# Nanobody designs against pyocin activator protein PrtN

The target is the phage-related pyocin activator protein PrtN from Neisseriales.

Target sequence: MSRTAFLLMAQYEKPLIPLESAAADFLGISARLAKERAAAGTLPFPTMRLADSQKAPRLVHVDDLAKWIDETREDARKQWERSQV

Starting nanobody, numbered sequentially along its chain: QVQLVESGGGLVQAGDSLRLSCAASGLTVNKYHMGWFRQAPGREREFVASIFPGSNYTYGTDSVKGRFAISRDNAKNTMYLQMNSLKPEDTAVYYCAAVDRSAGLYSTIYWGQGTQVTVSS

Computed backbone of the complex, before any changes:
């Protein structure tokens, strides 16, 4: 668990974030597209439902979101370093 | 100016309990997302538990669930970590942390100086 996950919990006030919120804030896509990508398995983080129902909201755990954010940050830092002489 | 001061650490035996305190000044603990981290020698600082502003909702890492409980006393502006059934692997410096929610991931994390907890077998 990273300090990114601690900050995400501070921002969202919960450890399970609605997919729509995470998608808007970090991917800049609509709720509809987020649901389509979740069903297709093409989001950069896993999602889940807590109930066995198609009406249950899709959620993202702060640990999974933080892992993706931290990995993306490290990849960006490495690419930036390669572009510096 | 924000200041966080931990206390209550010490040397104990496996199975014992300790209660850590984090006294805050320059912020109101009920309005900040507050938490505990710990750092064992040679390891990175790791999250232990947090308590959400304006509520009694808490979140803790799996390794401490059922053994550690985080709480706060708004009148004393103090956060606590009750540590029960302590194990040698709980040996670490424990830090309290506070986050201003206004800037998301770019928010400042305020850290205390840390308090040593040592659990002997």
């Amino acid at each position: 668990m990273s300090r990114t996950a601690f900050l995400l919990m501070a921002q969202y006030e919960k450890p399970l974030i609605p997919l729509e919120s995470a998608a808007a804030d970090f991917l800049g896509i609509s709720a509809r597209l987020a649901k389509e990508r979740a069903a297709a398995g093409t989001l950069p983080f896993p999602t889940m439902r807590l109930a066995d129902s198609q009406k249950a909201p899709r959620l993202v755990h702060v640990d999974d979101l933080a892992k993706w954010i931290d990995e993306t940050r490290e990849d960006a830092r490495k690419q930036w370093e390669r572009s510096q002489v | 100016q924000v200041q966080l001061v931990e206390s209550g650490g010490g040397l104990v035996q496996a199975g014992d309990s300790l209660r850590l305190s984090c006294a805050a000044s320059g912020l109101t603990v009920n309005k900040y997302h507050m938490g505990w981290f710990r750092q064992a020698p040679g390891r990175e600082r790791e999250f232990v538990a947090s308590i959400f502003p304006g509520s009694n909702y808490t979140y803790g890492t799996d390794s401490v669930k059922g053994r550690f409980a985080i709480s706060r006393d708004n009148a004393k502006n103090t956060m606590y970590l009750q540590m029960n059934s302590l194990k040698p692997e709980d040996t670490a410096v424990y830090y309290c942390a506070a986050v201003d929610r206004s800037a998301g991931l770019y928010s400042t994390i305020y850290w205390g100086q840390g308090t040593q907890v040592t659990v002997s077998s």

All structures and effects on binding described here are computer predictions, not laboratory measurements.

## Design 1

Problem: Is changing valine 99 to isoleucine, in the binder's CDR3, predicted to enhance binding?

Solution: No, predicted binding is reduced. Val99 rests against Phe6, Leu7 and Ala10 on a target helix, whereas the Ile99 variant cannot be placed reliably on the target. Isoleucine is only one carbon larger, which suggests a snug fit here. The starting design remains the incumbent, the best so far.

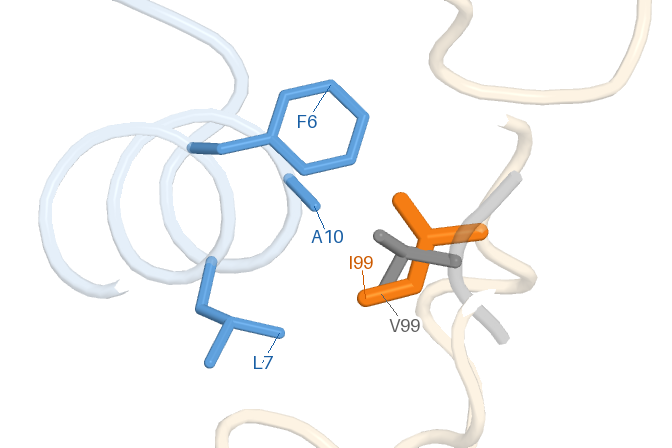
Valine 99 to isoleucine beside target Phe6, Leu7 and Ala10, with the old side chain gray, the new one orange and target residues blue. Throughout, dashed lines are the polar contacts of just the one model drawn; only those that persist from model to model count as bonds in the text.

## Design 2

Problem: In the model, does changing proline 53 to leucine and glycine 54 to asparagine, both in CDR2, tighten or loosen the complex?

Solution: It tightens the modelled complex. Neither original residue touches the target consistently. Now both form backbone hydrogen bonds to target Glu13, and Leu53 also packs against it, although binder Ser50 loses its packing on target Phe6. Replacing a rigid proline and a flexible glycine may reshape the loop to meet Glu13, but their contributions cannot be separated. Both changes enter the incumbent.

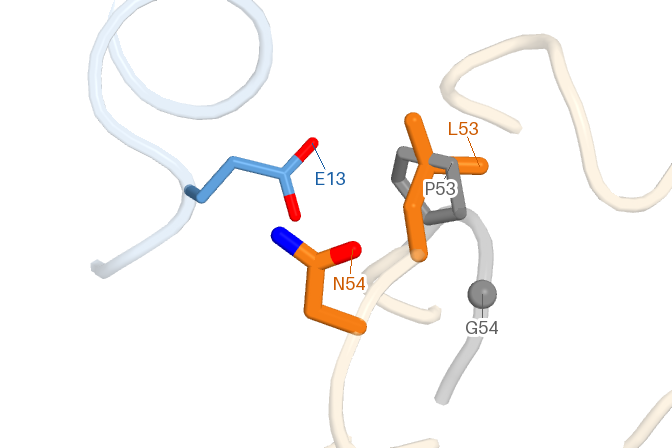
Proline 53 to leucine and glycine 54 to asparagine, with target Glu13.

## Design 3

Problem: What happens to predicted affinity when valine 99 to isoleucine is introduced into this new incumbent?

Solution: Predicted affinity falls. Val99 still meets target Phe6, Leu7 and Ala10, and isoleucine again leaves the model without a dependable complex. The altered CDR2 apparently does nothing to make room at this CDR3 position. Valine stays.

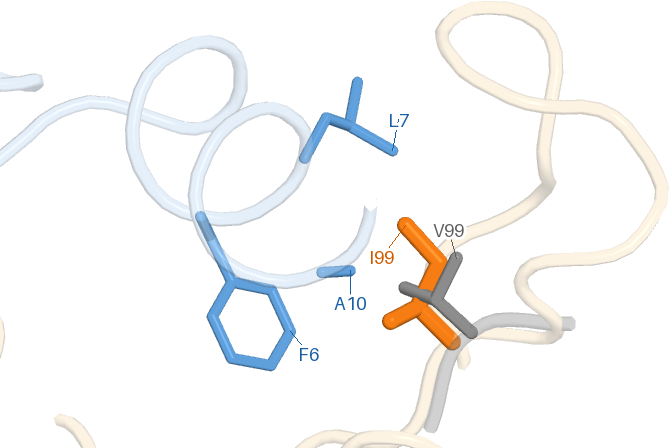
Valine 99 to isoleucine, with target Phe6, Leu7 and Ala10.

## Design 4

Problem: Predict the direction in which methionine 34 to arginine, in CDR1, shifts affinity.

Solution: Upward; affinity is predicted to rise. Both side chains only graze target Phe6, and binder Arg101 loses its hydrogen bonds to the backbone of target Ala10 and Gln11, so the contacts do not explain the gain. Position 34 usually faces a nanobody's core, making an indirect effect possible. Arg34 is carried forward.

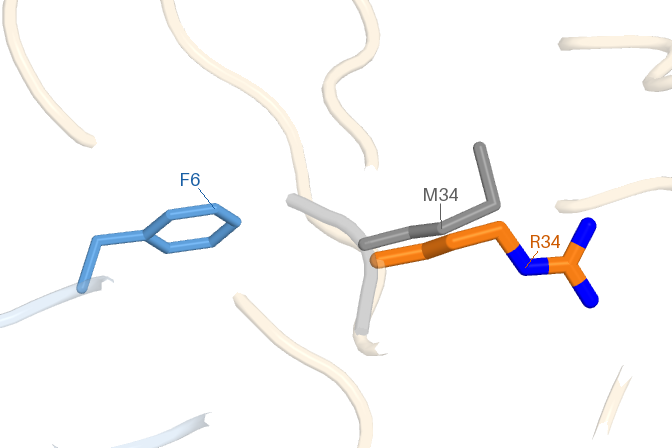
Methionine 34 to arginine, with target Phe6.

## Design 5

Problem: Does the model expect glycine 35 to lysine, in CDR1, to enhance binding?

Solution: No, it expects much weaker binding. Gly35 lies at the edge of contact with target Phe6, and with lysine no credible binding arrangement emerges. Having no side chain, glycine probably leaves space for the target's ring, space that a long side chain would invade. The incumbent stands.

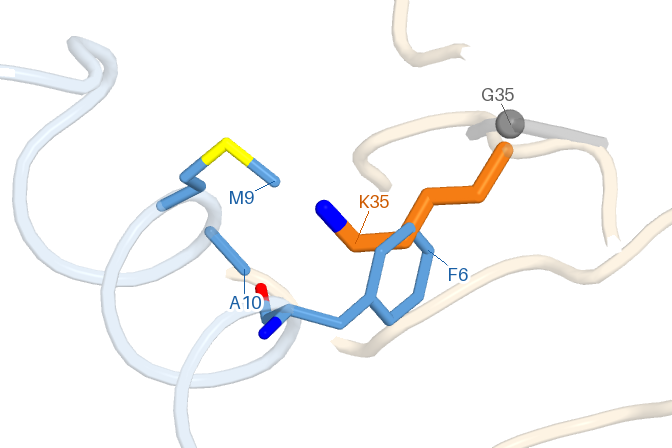
Glycine 35 to lysine, laid onto the earlier design's pose, with target Phe6, Met9 and Ala10.

## Design 6

Problem: Does histidine 33 to phenylalanine, in CDR1, tighten or loosen the computed complex?

Solution: It tightens the computed complex. Phe33 covers the same target residues as histidine, Phe6, Met9 and Ala10, while binder Ile109 loses contact with Phe6. All three partners are nonpolar, so a ring without polar atoms plausibly suits them better and costs less to remove from water. Phe33 joins the incumbent.

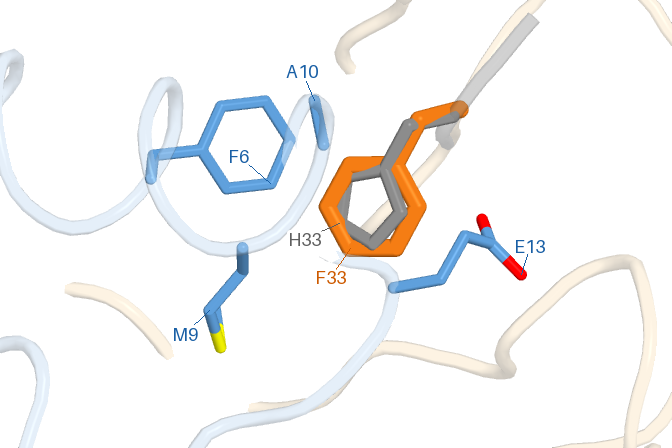
Histidine 33 to phenylalanine, with target Phe6, Met9, Ala10 and Glu13.

## Design 7

Problem: What happens to modelled affinity when alanine 97 to phenylalanine is introduced into CDR3?

Solution: Modelled affinity falls steeply. Either residue packs against target Phe6, but the surroundings shift. Binder Arg101 regains its hydrogen bonds to the backbone of target Ala10 and Gln11, and binder Ile109 returns to Phe6. Meanwhile, binder Tyr57 leaves target Pro15, binder Val99 leaves target Leu7, and binder Tyr59 loses its hydrogen bond to target His61. The bulky ring seems to push the partners into a poorer fit. Ala97 is retained.

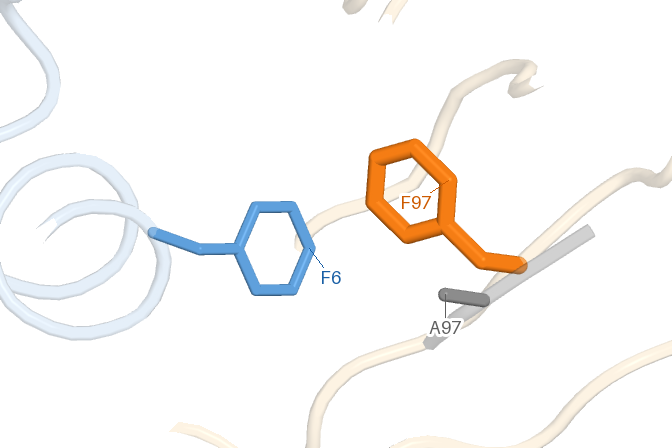
Alanine 97 to phenylalanine, with target Phe6.

## Design 8

Problem: Predict which way phenylalanine 52 to proline, in CDR2, moves affinity.

Solution: Downward; a large drop is predicted. Phe52 spans target Met9 and the following loop residues Glu13, Lys14 and Pro15. With proline, the model finds no convincing complex. Proline lacks the broad ring that probably bridges helix and loop, and it also constrains the backbone. The change is discarded.

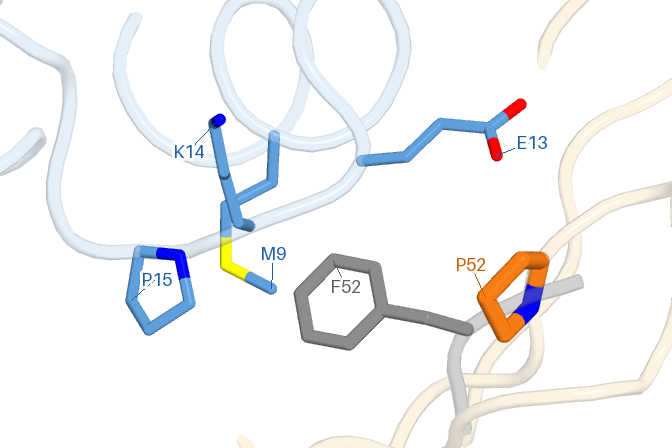
Phenylalanine 52 to proline, with target Met9, Glu13, Lys14 and Pro15.

## Design 9

Problem: Is the phenylalanine 52 to tyrosine variant expected to bind more strongly?

Solution: No, it is expected to bind far more weakly. The packing against target Met9, Glu13, Lys14 and Pro15 gives way to an uncertain placement of the binder. Tyrosine adds only a hydroxyl, so an aromatic ring alone is not enough; the site may lack room or a partner for that group. Phe52 stays.

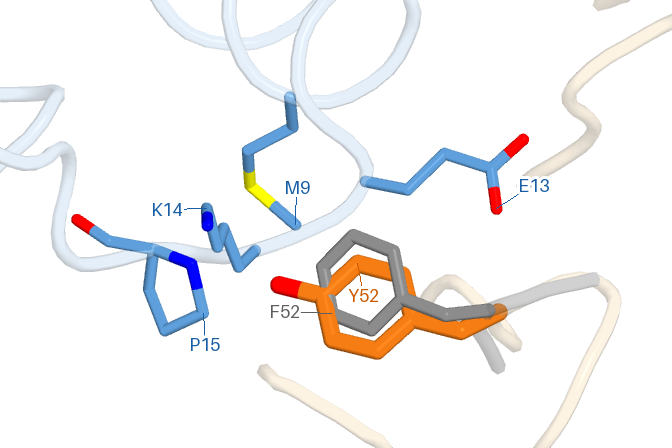
Phenylalanine 52 to tyrosine, with target Met9, Glu13, Lys14 and Pro15.

## Design 10

Problem: In the model, does phenylalanine 33 to tyrosine, in CDR1, tighten or loosen the complex?

Solution: It loosens the modelled complex greatly. Tyr33 keeps the contacts with target Phe6, Met9 and Ala10, so lost partners do not account for this. Since phenylalanine also outperforms histidine here, the likely lesson is that this greasy patch disfavors polar atoms on the ring. The incumbent keeps Phe33.

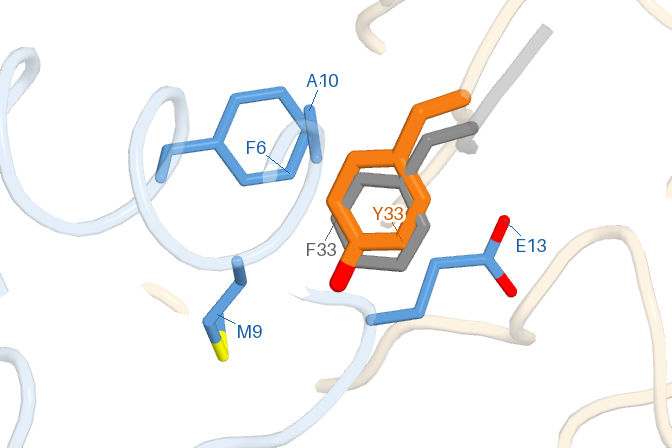
Phenylalanine 33 to tyrosine, with target Phe6, Met9, Ala10 and Glu13.

## Design 11

Problem: What happens to computed affinity when phenylalanine 52 to alanine is introduced?

Solution: Computed affinity falls sharply. Ala52 reaches target Glu13 but no longer Met9, Lys14 or Pro15. Binder Phe47 also loses target Met9, and binder Tyr59 loses its hydrogen bond to target His61, although binder Val99 picks up target Ala10. Removing the ring appears to leave a gap and unsettle neighboring contacts. The incumbent is unchanged.

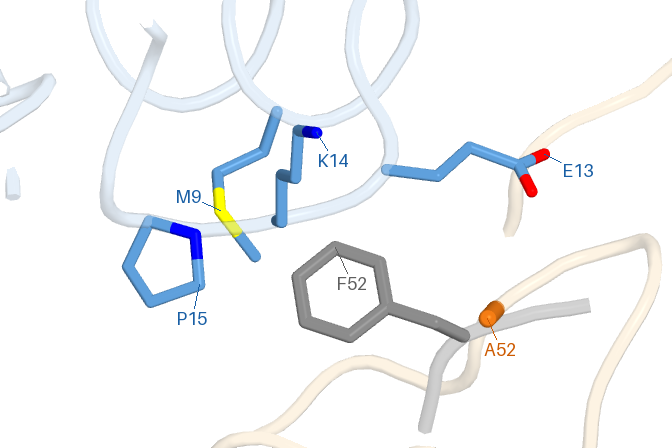
Phenylalanine 52 to alanine, with target Met9, Glu13, Lys14 and Pro15.

## Design 12

Problem: Predict the direction in which phenylalanine 52 to aspartate shifts affinity.

Solution: Downward; predicted affinity drops a long way. The model cannot settle on a complex once the ring against target Met9, Glu13, Lys14 and Pro15 is gone. Aspartate might pair with Lys14, but it also brings negative charge near Glu13 and offers little nonpolar surface. Given the other replacements, losing the ring's fit may be reason enough. Phe52 remains.

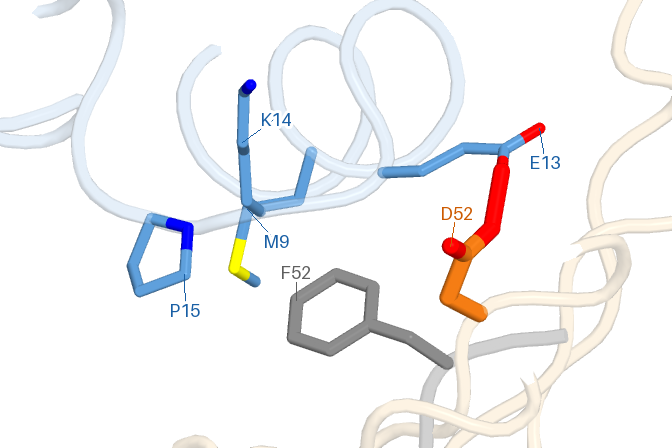
Phenylalanine 52 to aspartate, with target Met9, Glu13, Lys14 and Pro15.

## Design 13

Problem: Is changing serine 50 to arginine and tyrosine 59 to serine, both in CDR2, predicted to enhance binding?

Solution: No, predicted binding is much reduced. In the incumbent, Ser50 just brushes target Phe6 and Met9, while Tyr59 lies against target Met1, Met9 and Pro15 and hydrogen-bonds to target His61. The variant has no trustworthy placement. Arginine may crowd a nonpolar patch, and serine cannot match tyrosine's reach, so either or both could be responsible. Neither is kept.

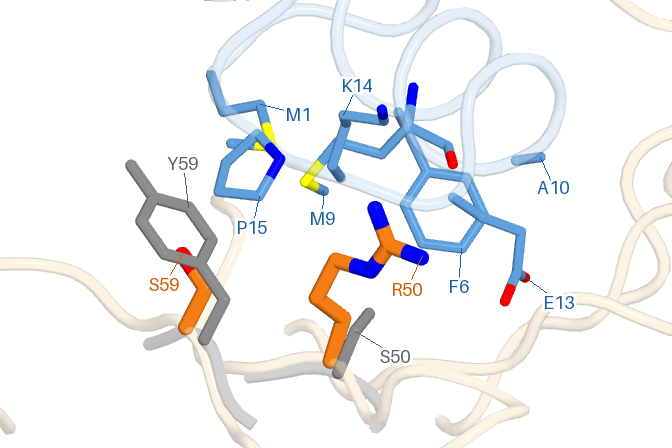
Serine 50 to arginine and tyrosine 59 to serine, laid onto the earlier design's pose, with target residues including Met1, Phe6, Met9 and Pro15.

## Design 14

Problem: Does phenylalanine 33 to tyrosine in CDR1, with serine 50 to phenylalanine in CDR2, tighten or loosen the computed complex?

Solution: It loosens the computed complex severely. Phe33 packs against target Phe6, Met9 and Ala10, with Ser50 lightly touching the first two, but the variant yields no reliable complex. Tyr33 alone is already strongly unfavorable, though it retains a defined placement. A ring at position 50 may therefore add crowding, but it is not tested alone. The incumbent stands.

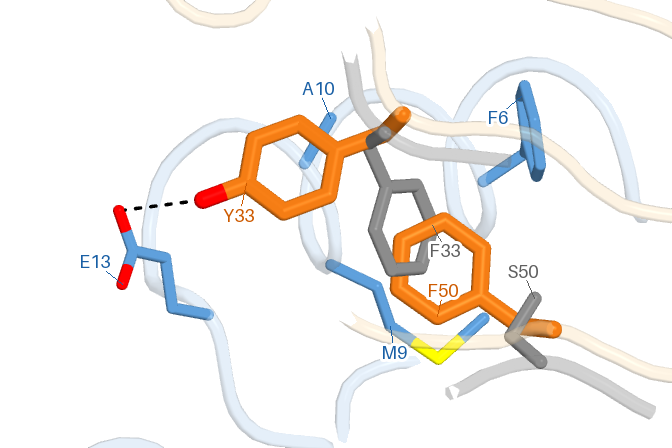
Phenylalanine 33 to tyrosine and serine 50 to phenylalanine, with target Phe6, Met9, Ala10 and Glu13.

## Design 15

Problem: What happens to predicted affinity when leucine 53 to valine and tyrosine 57 to glutamate are introduced into CDR2?

Solution: Predicted affinity rises. Val53 preserves the backbone hydrogen bond to target Glu13, while Glu57 gives up tyrosine's packing on target Pro15 and finds no lasting partner. That packing is evidently dispensable here, but no new contact explains the gain, and neither change can be credited alone. Both are carried forward.

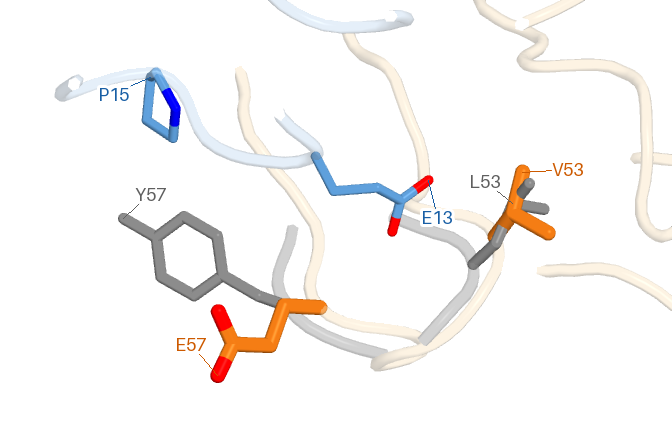
Leucine 53 to valine and tyrosine 57 to glutamate, with target Glu13 and Pro15.

## Design 16

Problem: Predict which way glycine 35 to leucine, in CDR1, moves affinity.

Solution: Downward; the predicted loss is large. Glycine's slight contact with target Phe6 is replaced by a complex the model cannot place with confidence. Nonpolar leucine fares badly just as charged lysine does, pointing to bulk as the shared difficulty. Gly35 stays.

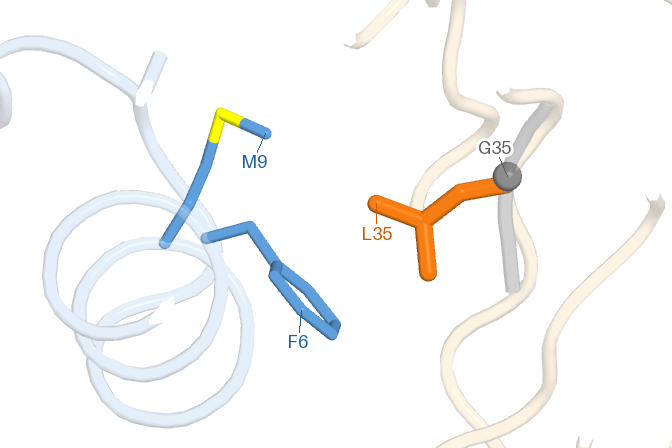
Glycine 35 to leucine, with target Phe6 and Met9.

## Design 17

Problem: Does the model expect phenylalanine 52 to isoleucine, in CDR2, to enhance binding?

Solution: No, it expects far weaker binding. Ile52 keeps target Glu13 but loses Met9, Lys14 and Pro15. Binder Asn54 drops its backbone hydrogen bond to Glu13, and binder Tyr59 loses both its packing on target Met1 and its hydrogen bond to target His61. A branched hydrophobic side chain apparently cannot stand in for the flat ring. The incumbent keeps Phe52.

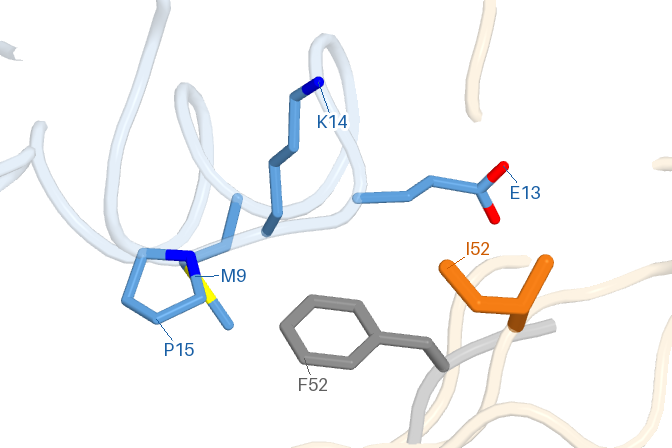
Phenylalanine 52 to isoleucine, with target Met9, Glu13, Lys14 and Pro15.

## The resulting binder

Design 15 is the best overall, carrying Phe33, Arg34, Val53, Asn54 and Glu57. It is predicted to bind far better than the starting nanobody, though its modelled interface is only moderately certain.

Final sequence: QVQLVESGGGLVQAGDSLRLSCAASGLTVNKYFRGWFRQAPGREREFVASIFVNSNETYGTDSVKGRFAISRDNAKNTMYLQMNSLKPEDTAVYYCAAVDRSAGLYSTIYWGQGTQVTVSS

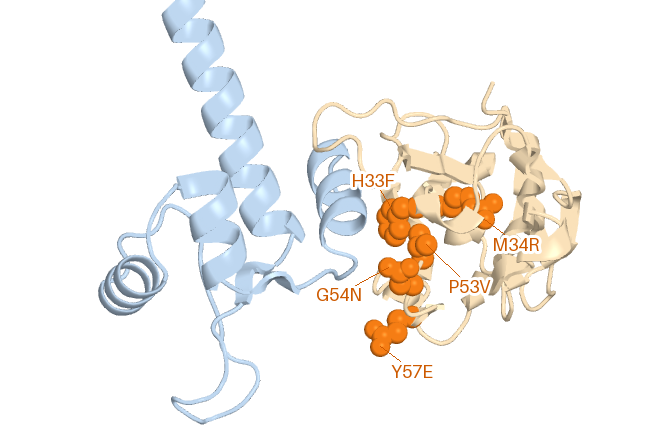
The whole final complex, with the target pale blue, the binder pale orange and side chains that differ from the start as orange spheres.

## What this target wants

The predictions favor a closely fitted, nonpolar surface around target Phe6, Met9 and Ala10. The binder supplies it through Phe33, framework Phe37 and Phe47, and the smaller Ala97 and Val99. Position 33 does best with phenylalanine rather than histidine or tyrosine. Binder Leu105 and Ile109, both untested, extend the packing toward target Leu7, Leu8, Phe26 and Arg3.

At the target's loop, the predictions favor binder Phe52 over every replacement tried. Around it, binder Val53 and Asn54 make backbone hydrogen bonds to target Glu13, binder Arg101 forms a salt bridge with that residue, and binder Tyr59 links target Met1, Met9, Pro15 and His61. Binder Arg34 and Glu57 belong to improved designs without a clear contact-based reason.

The predictions argue against added bulk at binder positions 35, 97 and 99, and possibly 50, against a hydroxyl on the ring at 33 or 52, and against removing the ring at 52.